# Designing a Minibinder against a Thiamine Pyrophosphate Enzyme Domain

The target is the thiamine pyrophosphate enzyme N-terminal TPP-binding domain-containing protein from Bacteria.

Target sequence: MAEATKQAQPIPAEMLYDALKAAGVTDVVAVPDTHVRSLIALMRSRDDMRFIQAATEDEAITLAAGLIVGGRTPLVQIQHAGLYACVNHLRGVAIEGQFPMLFMIGLLNRDPDRAPRDHFDSMVRHAEPLLDVFDVPHYLLDGPDDVGMIEVAMREAQERRGPVAVLIGEQTS

Starting binder sequence: SRAKLSVRKQPLPGTTYTMVVFALLSDDGDVKVVIMFVNMLDEDDIEAAEDELEEMQALEEEANANS

Predicted starting complex, target first:
Amino acid sequence: MAEATKQAQPIPAEMLYDALKAAGVTDVVAVPDTHVRSLIALMRSRDDMRFIQAATEDEAITLAAGLIVGGRTPLVQIQHAGLYACVNHLRGVAIEGQFPMLFMIGLLNRDPDRAPRDHFDSMVRHAEPLLDVFDVPHYLLDGPDDVGMIEVAMREAQERRGPVAVLIGEQTS
Amino acid sequence: SRAKLSVRKQPLPGTTYTMVVFALLSDDGDVKVVIMFVNMLDEDDIEAAEDELEEMQALEEEANANS
Repeated sequence: MAEATKQAQPIPAEMLYDALKAAGVTDVVAVPDTHVRSLIALMRSRDDMRFIQAATEDEAITLAAGLIVGGRTPLVQIQHAGLYACVNHLRGVAIEGQFPMLFMIGLLNRDPDRAPRDHFDSMVRHAEPLLDVFDVPHYLLDGPDDVGMIEVAMREAQERRGPVAVLIGEQTS
Repeated sequence: SRAKLSVRKQPLPGTTYTMVVFALLSDDGDVKVVIMFVNMLDEDDIEAAEDELEEMQALEEEANANS
């Protein structure tokens, strides 16, 4: 065999949940998507994080800003299409308001054999470049070994007083 | 349930504007948020927004008590 094929490495929902809890997340503000369905189900079965469903991604940013003002520690959970839908609130609320806001962005239909920037689908391909336009730090979670970056990203958001994103590049299980 | 009003003023560097975030968080997890951009010299607008949020919270509590 001359070439190794990259194997898919699903991220256990329990590991994501535990990492969010360790990062101090108290509330998840989500526009529901299927990429993290297992995580959403887990959050709804437990009592130590609140789950708040937003109607739109820009509303999720607004709600998260208010939660931060109220002393909570939210996660904004959206898929990559939602990133495009909330660009103005990312700029005008999260960044300009200096909110330490962690985003978890699901890369739905991402081919795990390709870097997101090389992907044929524009929703995957442009997610990281869009974050770069606004100087938003981001980290790809490309398997269970990357879950520790969640706590790092939250700390960075707090230190920078601004948004930081983790991109979920694998399915959750 | 009880609700608590929290307010943050965030000056926007390089401008005369301040972002004011009003958050009304209830004990049961309900959240209502208003974000305003105001000139720093206009305290009456900030007070009016605070009054409106408190009024909305009171109306919601009254409606919930009748359910």

Everything said here about structure and binding was computed, not measured in an experiment.

## R8W, L12D, V33Y and F37T

The first variant changed four binder residues. R8, on strand 1, packed against the target's V69 and F99, with its positive charge near that of the target's R161. L12, in the loop after that strand, lay against the target's E96. V33, on strand 3, packed on the target's T62, L63 and G66, and F37, further along the strand, made only slight contact with the target's G92. Once R8W, L12D, V33Y and F37T were introduced, the binder became a much weaker binder, by prediction, so the starting design was kept. The model settled on no reliable placement for the new side chains. One plausible factor is L12D, which set a negative charge near the acidic E96, but the four effects cannot be separated.

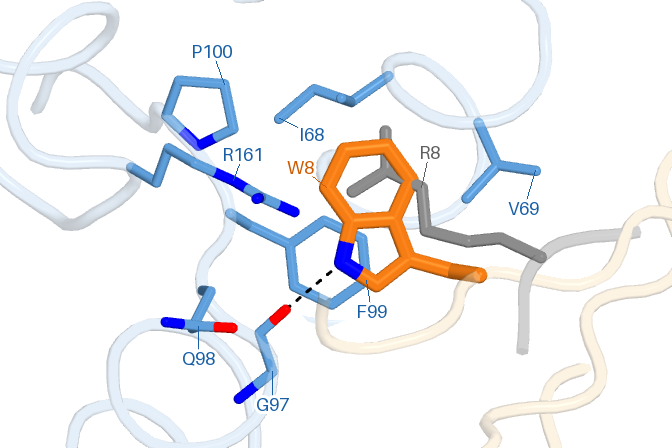
R8W, with the old side chain in gray, the new one in orange and target residues including V69, F99 and R161 in blue. In every panel, a dashed line is a polar contact in that particular model; some don't hold up in repeat predictions, and the text doesn't count them.

## M19I and A23E

Both positions lie on the binder's strand 2. M19 packed against the target's V93, G97 and F99, while A23 sat on the target's G66. On this prediction, M19I and A23E together would make binding much weaker, and neither was carried forward. The new contacts could not be modelled with confidence. A likely reason is that A23E put a large, charged side chain where a small, nonpolar one had been, though M19I may have contributed.

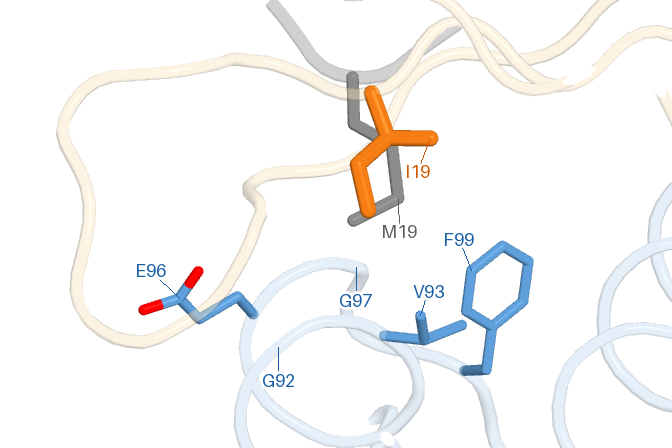
M19I laid onto the earlier design's pose, with the target's V93, G97 and F99 among the residues drawn.

## V7S, L12I, V33L and F37E

V7, on strand 1, touched the target's V69 only lightly. L12 packed on the target's E96, V33 on the target's T62, L63 and G66, and F37 lightly met the target's G92. Annotation for the binder: V7S, L12I, V33L and F37E make it bind the target much worse, as modelled. The best design so far remained the starting one. No dependable new contacts emerged. Two of the substitutions, V7S and F37E, replaced nonpolar side chains with polar or charged ones, which may have cost nonpolar contact, but the set does not show which change mattered.

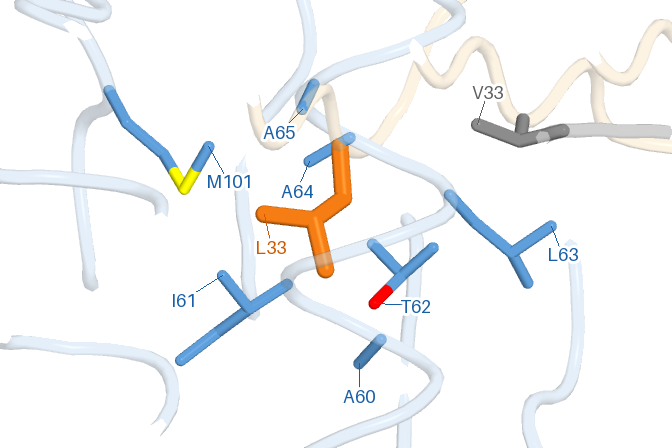
V33L laid onto the earlier design's pose, near the target's T62, L63 and A65.

## R8K and Q10N

Here two strand 1 residues changed. R8 packed on the target's V69 and F99, close to the like-charged R161. Q10 packed on the target's G97 and formed a hydrogen bond with the target's Q98. The R8K, Q10N variant looked like a worse binder than the best design so far, according to the prediction, and was set aside. Its contacts at both positions remained uncertain. Lysine keeps arginine's positive charge and asparagine keeps glutamine's amide, so the loss may reflect size and shape more than charge or polarity.

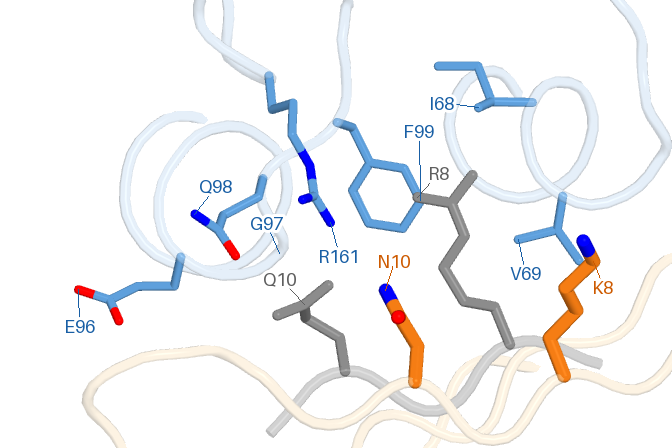
R8K and Q10N, beside the target's V69, G97, Q98 and F99.

## Q10S and D28R

Q10 again began with its packing on the target's G97 and its hydrogen bond to the target's Q98. D28, in the loop between strands 2 and 3, was only in slight contact with the target's R50. Swap in Q10S and D28R and the binder ended up a much weaker binder, the model expected; the starting design stayed in place. Neither new side chain was placed with confidence. D28R brought a positive charge towards the positively charged R50, a plausible source of repulsion, while serine is much shorter than glutamine. The two effects remain entangled.

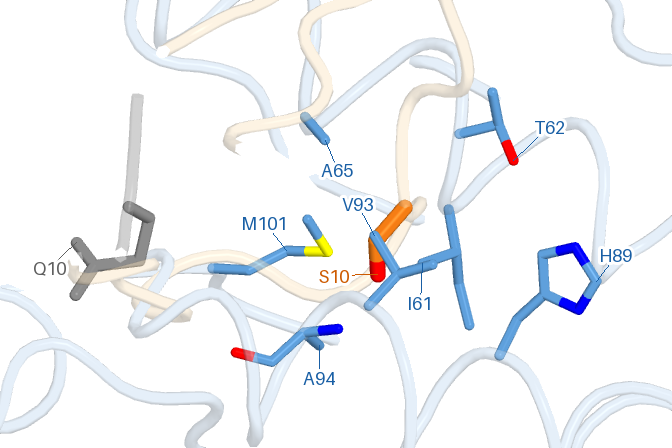
Q10S laid onto the earlier design's pose, with target residues including T62, H89 and V93 drawn.

## M19F and F37Y

M19 packed on the target's V93, G97 and F99, and F37 lightly touched the target's G92. Mutant M19F, F37Y; the target binding was greatly diminished, in the prediction, and neither change was kept. The modelled contacts were too uncertain to interpret. Phenylalanine is nonpolar, as methionine is, so lost polarity match is an unlikely explanation at position 19; its rigid ring may simply have suited the site less well than a flexible chain.

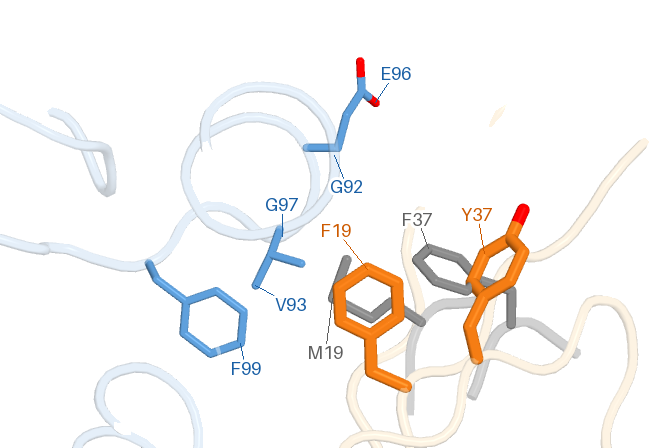
M19F and F37Y, near the target's G92, V93, G97 and F99.

## R8K and L12Q

R8 still packed on the target's V69 and F99 near R161, and L12 on the target's E96. Once R8K and L12Q were introduced, the binder became a much weaker binder, by computation, so both were dropped. There was again no trustworthy picture of the new contacts. Since R8K preserved the charge, arginine's larger side chain may matter in its own right, although L12Q changed a nonpolar residue to a polar one at the same time.

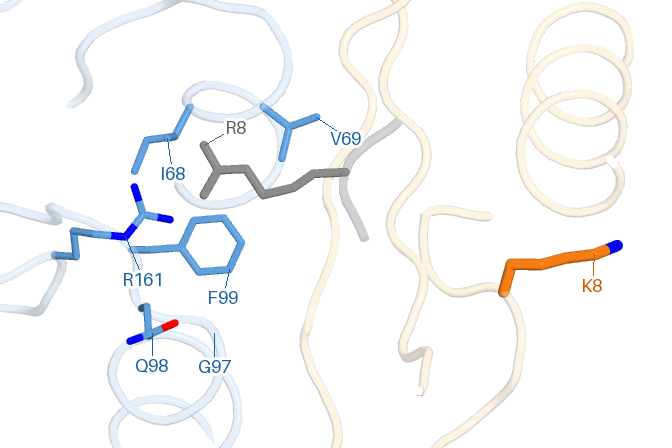
R8K laid onto the earlier design's pose, with the target's V69, F99 and R161 among the residues drawn.

## L25F and V33I

L25, on strand 2, packed on the target's G70 and R72. V33, on strand 3, packed on the target's T62, L63 and G66. On this prediction, L25F and V33I would make binding weaker, and the starting design was retained. The model gave no firm placement for either residue. Both substitutions kept a nonpolar character while adding bulk, so the inference is one of size: at least one of these sites may have little room to spare.

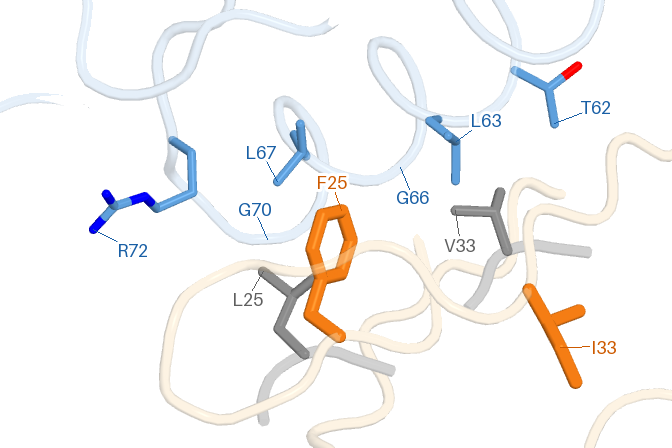
L25F and V33I laid onto the earlier design's pose, near the target's L63, G66, G70 and R72.

## R8L and L25K

R8 packed on the target's V69 and F99, close to R161, and L25 on the target's G70 and R72. Annotation for the binder: R8L and L25K make it bind the target much worse, as predicted. Neither was carried forward. The new contacts were not resolved. R8L removed the nearby like charge without a predicted benefit, while L25K placed a positive charge near the target's R72, where repulsion is likely.

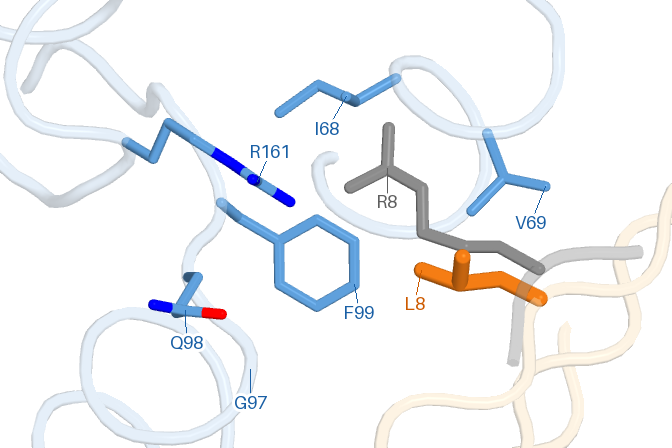
R8L, with the target's V69, F99 and R161 among the residues drawn.

## D27Y and Q57E

D27, in the loop between strands 2 and 3, made a hydrogen bond through its backbone to the target's R50. Q57, on the binder's helix, had no steady contact with the target. The D27Y, Q57E variant looked like a far better binder than the best design so far, in the model's estimate, and both substitutions were carried forward. Yet Y27 showed no steady target contact, and neither did E57. The contacts therefore do not explain the gain, and it cannot be assigned to either change.

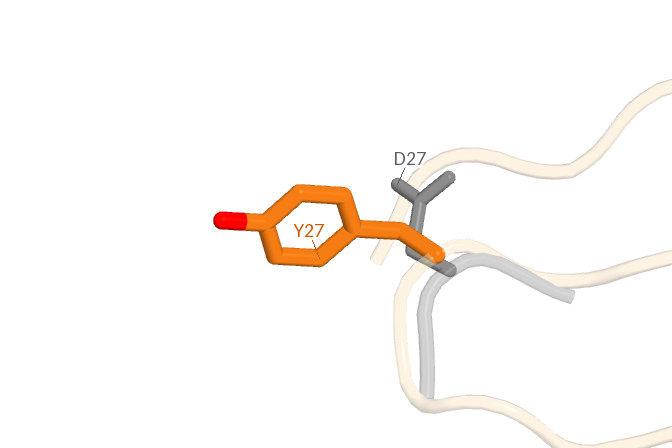
D27Y, with no target residue close enough to be drawn.

## S6Y and E54A

S6, on strand 1, packed on the target's V69. E54, on the helix, made no steady contact with the target. Swap in S6Y and E54A and the binder ended up a stronger binder, according to the prediction, and both became part of the best design so far. Y6 packed on V69 and also on the neighbouring G70 of the target, while A54 remained without steady contact. Elsewhere, the binder's S26 gained a backbone hydrogen bond to the target's R50. The larger, aromatic tyrosine probably helped by covering more surface, though E54A was not tested apart.

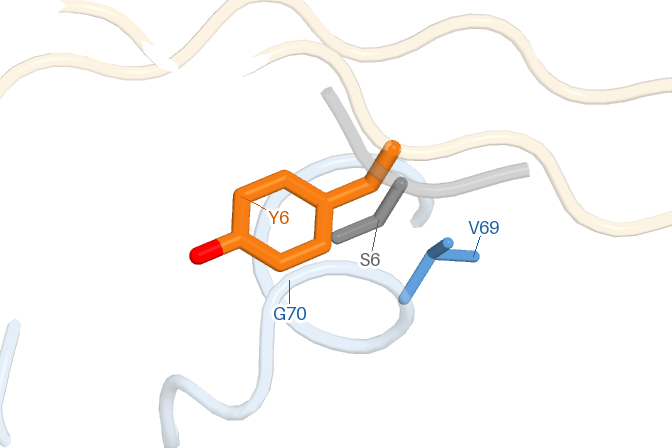
S6Y, beside the target's V69 and G70.

## M19E, A23D, D28E and V31I

In the updated design, M19 packed on the target's G97 and A23 on the target's G66. D28 was in slight contact with the target's R50, and V31, on strand 3, packed on the target's L67. Mutant M19E, A23D, D28E, V31I; the target binding was greatly diminished, as modelled, and none of the four was kept. Their new contacts could not be read reliably. M19E and A23D put negative charges in place of nonpolar side chains, a likely cost, but the individual shares are unknown.

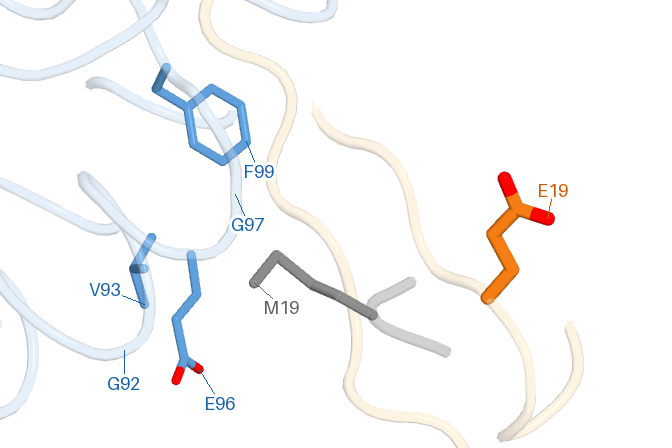
M19E laid onto the earlier design's pose, with the target's V93, G97 and F99 among the residues drawn.

## Y6M, L12H, V21M and I35K

Y6 packed on the target's V69 and G70, while L12 now only grazed the target's E96. V21, on strand 2, packed on the target's V69, and I35, on strand 3, on the target's T62 and V93. Once Y6M, L12H, V21M and I35K were introduced, the binder became a much weaker binder, by prediction, so the best design so far was unchanged. No confident contacts were available for the new residues. I35K placed a charge at a site that had packed on the target's nonpolar V93, which is a plausible part of the loss.

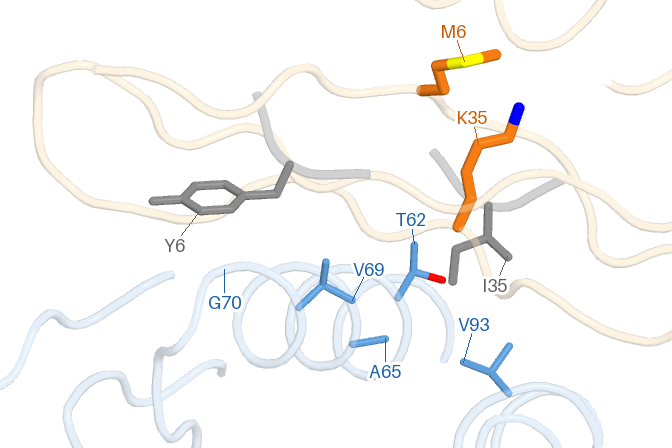
Y6M and I35K laid onto the earlier design's pose, near the target's T62, V69, G70 and V93.

## Y27D and N39D

Y27 now made a backbone hydrogen bond to the target's R50. N39, on strand 3, had no steady contact with the target. On this prediction, Y27D and N39D would make binding much weaker, and both were rejected. D27 kept the backbone hydrogen bond to R50, but the one from the binder's S26 was lost; D39 still made no steady contact. That small change does not fully account for so large a predicted loss.

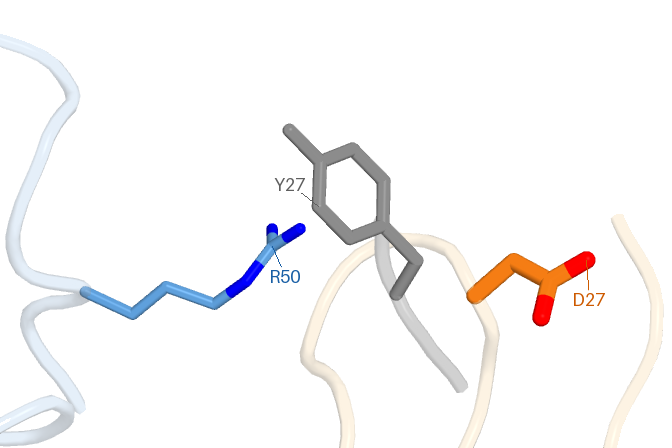
Y27D, beside the target's R50.

## Y27D, F37N, L41N and E47R

Y27 began with its backbone hydrogen bond to the target's R50, and F37 lightly touched the target's G92 and V93. L41, in the loop after strand 3, and E47, on the helix, had no steady target contact. Annotation for the binder: Y27D, F37N, L41N and E47R make it bind the target better, in the model's view. All four were carried forward, returning position 27 to its original aspartate. None of the new residues made steady contact with the target. Instead, the binder's L25 gained packing on the target's R72, and V31 on the target's L63. This added packing may have helped, but no single substitution can be credited.

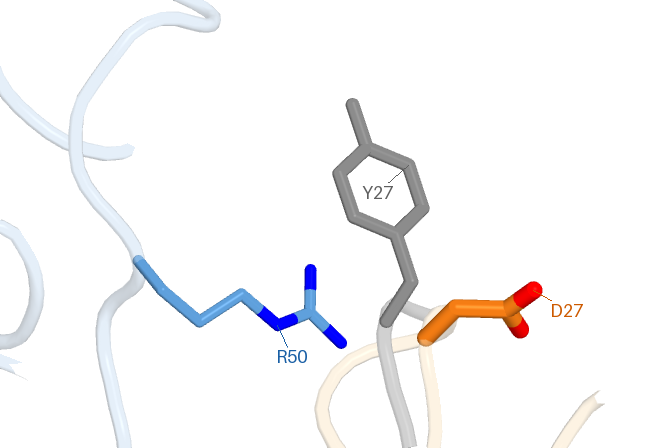
Y27D, beside the target's R50, in the variant that also carried F37N, L41N and E47R.

## Q10K and M19S

Q10 formed a hydrogen bond with the target's Q98, and M19 packed on the target's G97. The Q10K, M19S variant looked like a worse binder than the best design so far, by computation, and was not adopted. K10 packed on Q98 but no longer showed the hydrogen bond, and S19 had no steady contact with the target. Serine's small, polar side chain probably could not replace methionine's packing; the lost hydrogen bond may also have counted.

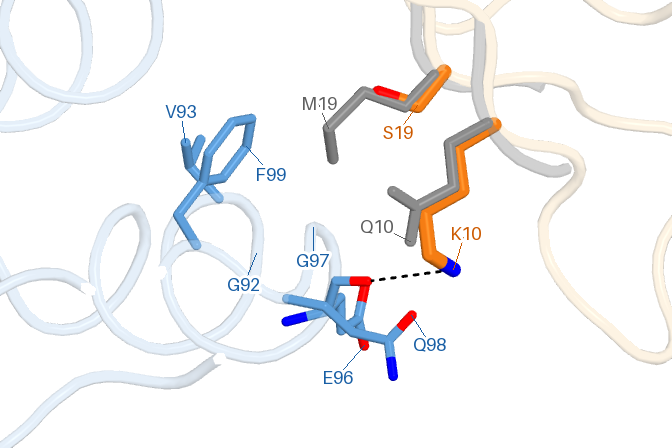
Q10K and M19S, near the target's V93, G97, Q98 and F99.

## V7L and L25R

V7 touched the target's V69 lightly, while L25 packed on the target's L67, G70 and R72. Swap in V7L and L25R and the binder ended up a much weaker binder, the model predicted, and neither was kept. L7 made the same slight contact as before. R25 hydrogen-bonded through its side chain to the backbone of G70 and still packed on R72, but its packing on L67 was gone and its charge lay close to that of R72. Like-charge repulsion and lost nonpolar contact are the likely reasons.

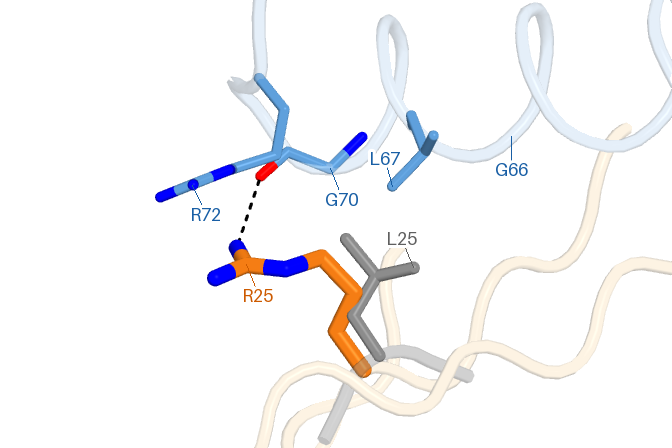
L25R, with the target's L67, G70 and R72 among the residues drawn.

## The Final Design

The best design overall was the one reached with Y27D, F37N, L41N and E47R, predicted to bind far better than the start. It also retained S6Y, E54A and Q57E.

Final binder sequence: SRAKLYVRKQPLPGTTYTMVVFALLSDDGDVKVVIMNVNMNDEDDIRAAEDELAEMEALEEEANANS

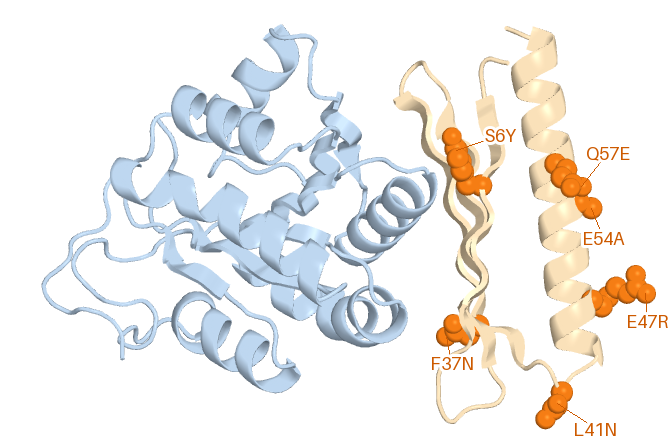
The whole final complex, with the target in pale blue, the binder in pale orange and the side chains that differ from the start as orange spheres.

## What This Target Wants from a Binder

The predictions favor a largely nonpolar face across the binder's three strands. V31, V33 and I35 cover the target's T62, L63, L67, G66 and V93, and A23 sits on G66. V33 was never improved by tyrosine, leucine or isoleucine, so valine is the safest choice there, although other substitutions always accompanied these. At position 23, small and uncharged is favored: both variants with an acidic residue there fared much worse.

L25 and M19 also favor flexible, nonpolar side chains. Phenylalanine, lysine and arginine at position 25 all appeared in weaker variants, and positive charge there risks repulsion from the target's R72. Isoleucine, phenylalanine, glutamate and serine did no better at position 19.

On strand 1, a tyrosine at position 6 is favored for its packing on V69 and G70. R8 packs on V69 and F99 and, in the final model, its side chain hydrogen-bonds to the backbone of G97; tryptophan, lysine and leucine were no improvement. Q10 is best kept for its hydrogen bond to Q98, since asparagine, serine and lysine all came with weaker predicted binding.

Some lessons stay open. Position 27 carried tyrosine in one improved design and aspartate in another, so its preference depends on its surroundings or its partners. The gains that came with changes at positions 37, 41, 47, 54 and 57 arrived in groups, and those residues make no steady target contact in the models. Because every variant combined substitutions, these are preferences to test one at a time, not settled rules.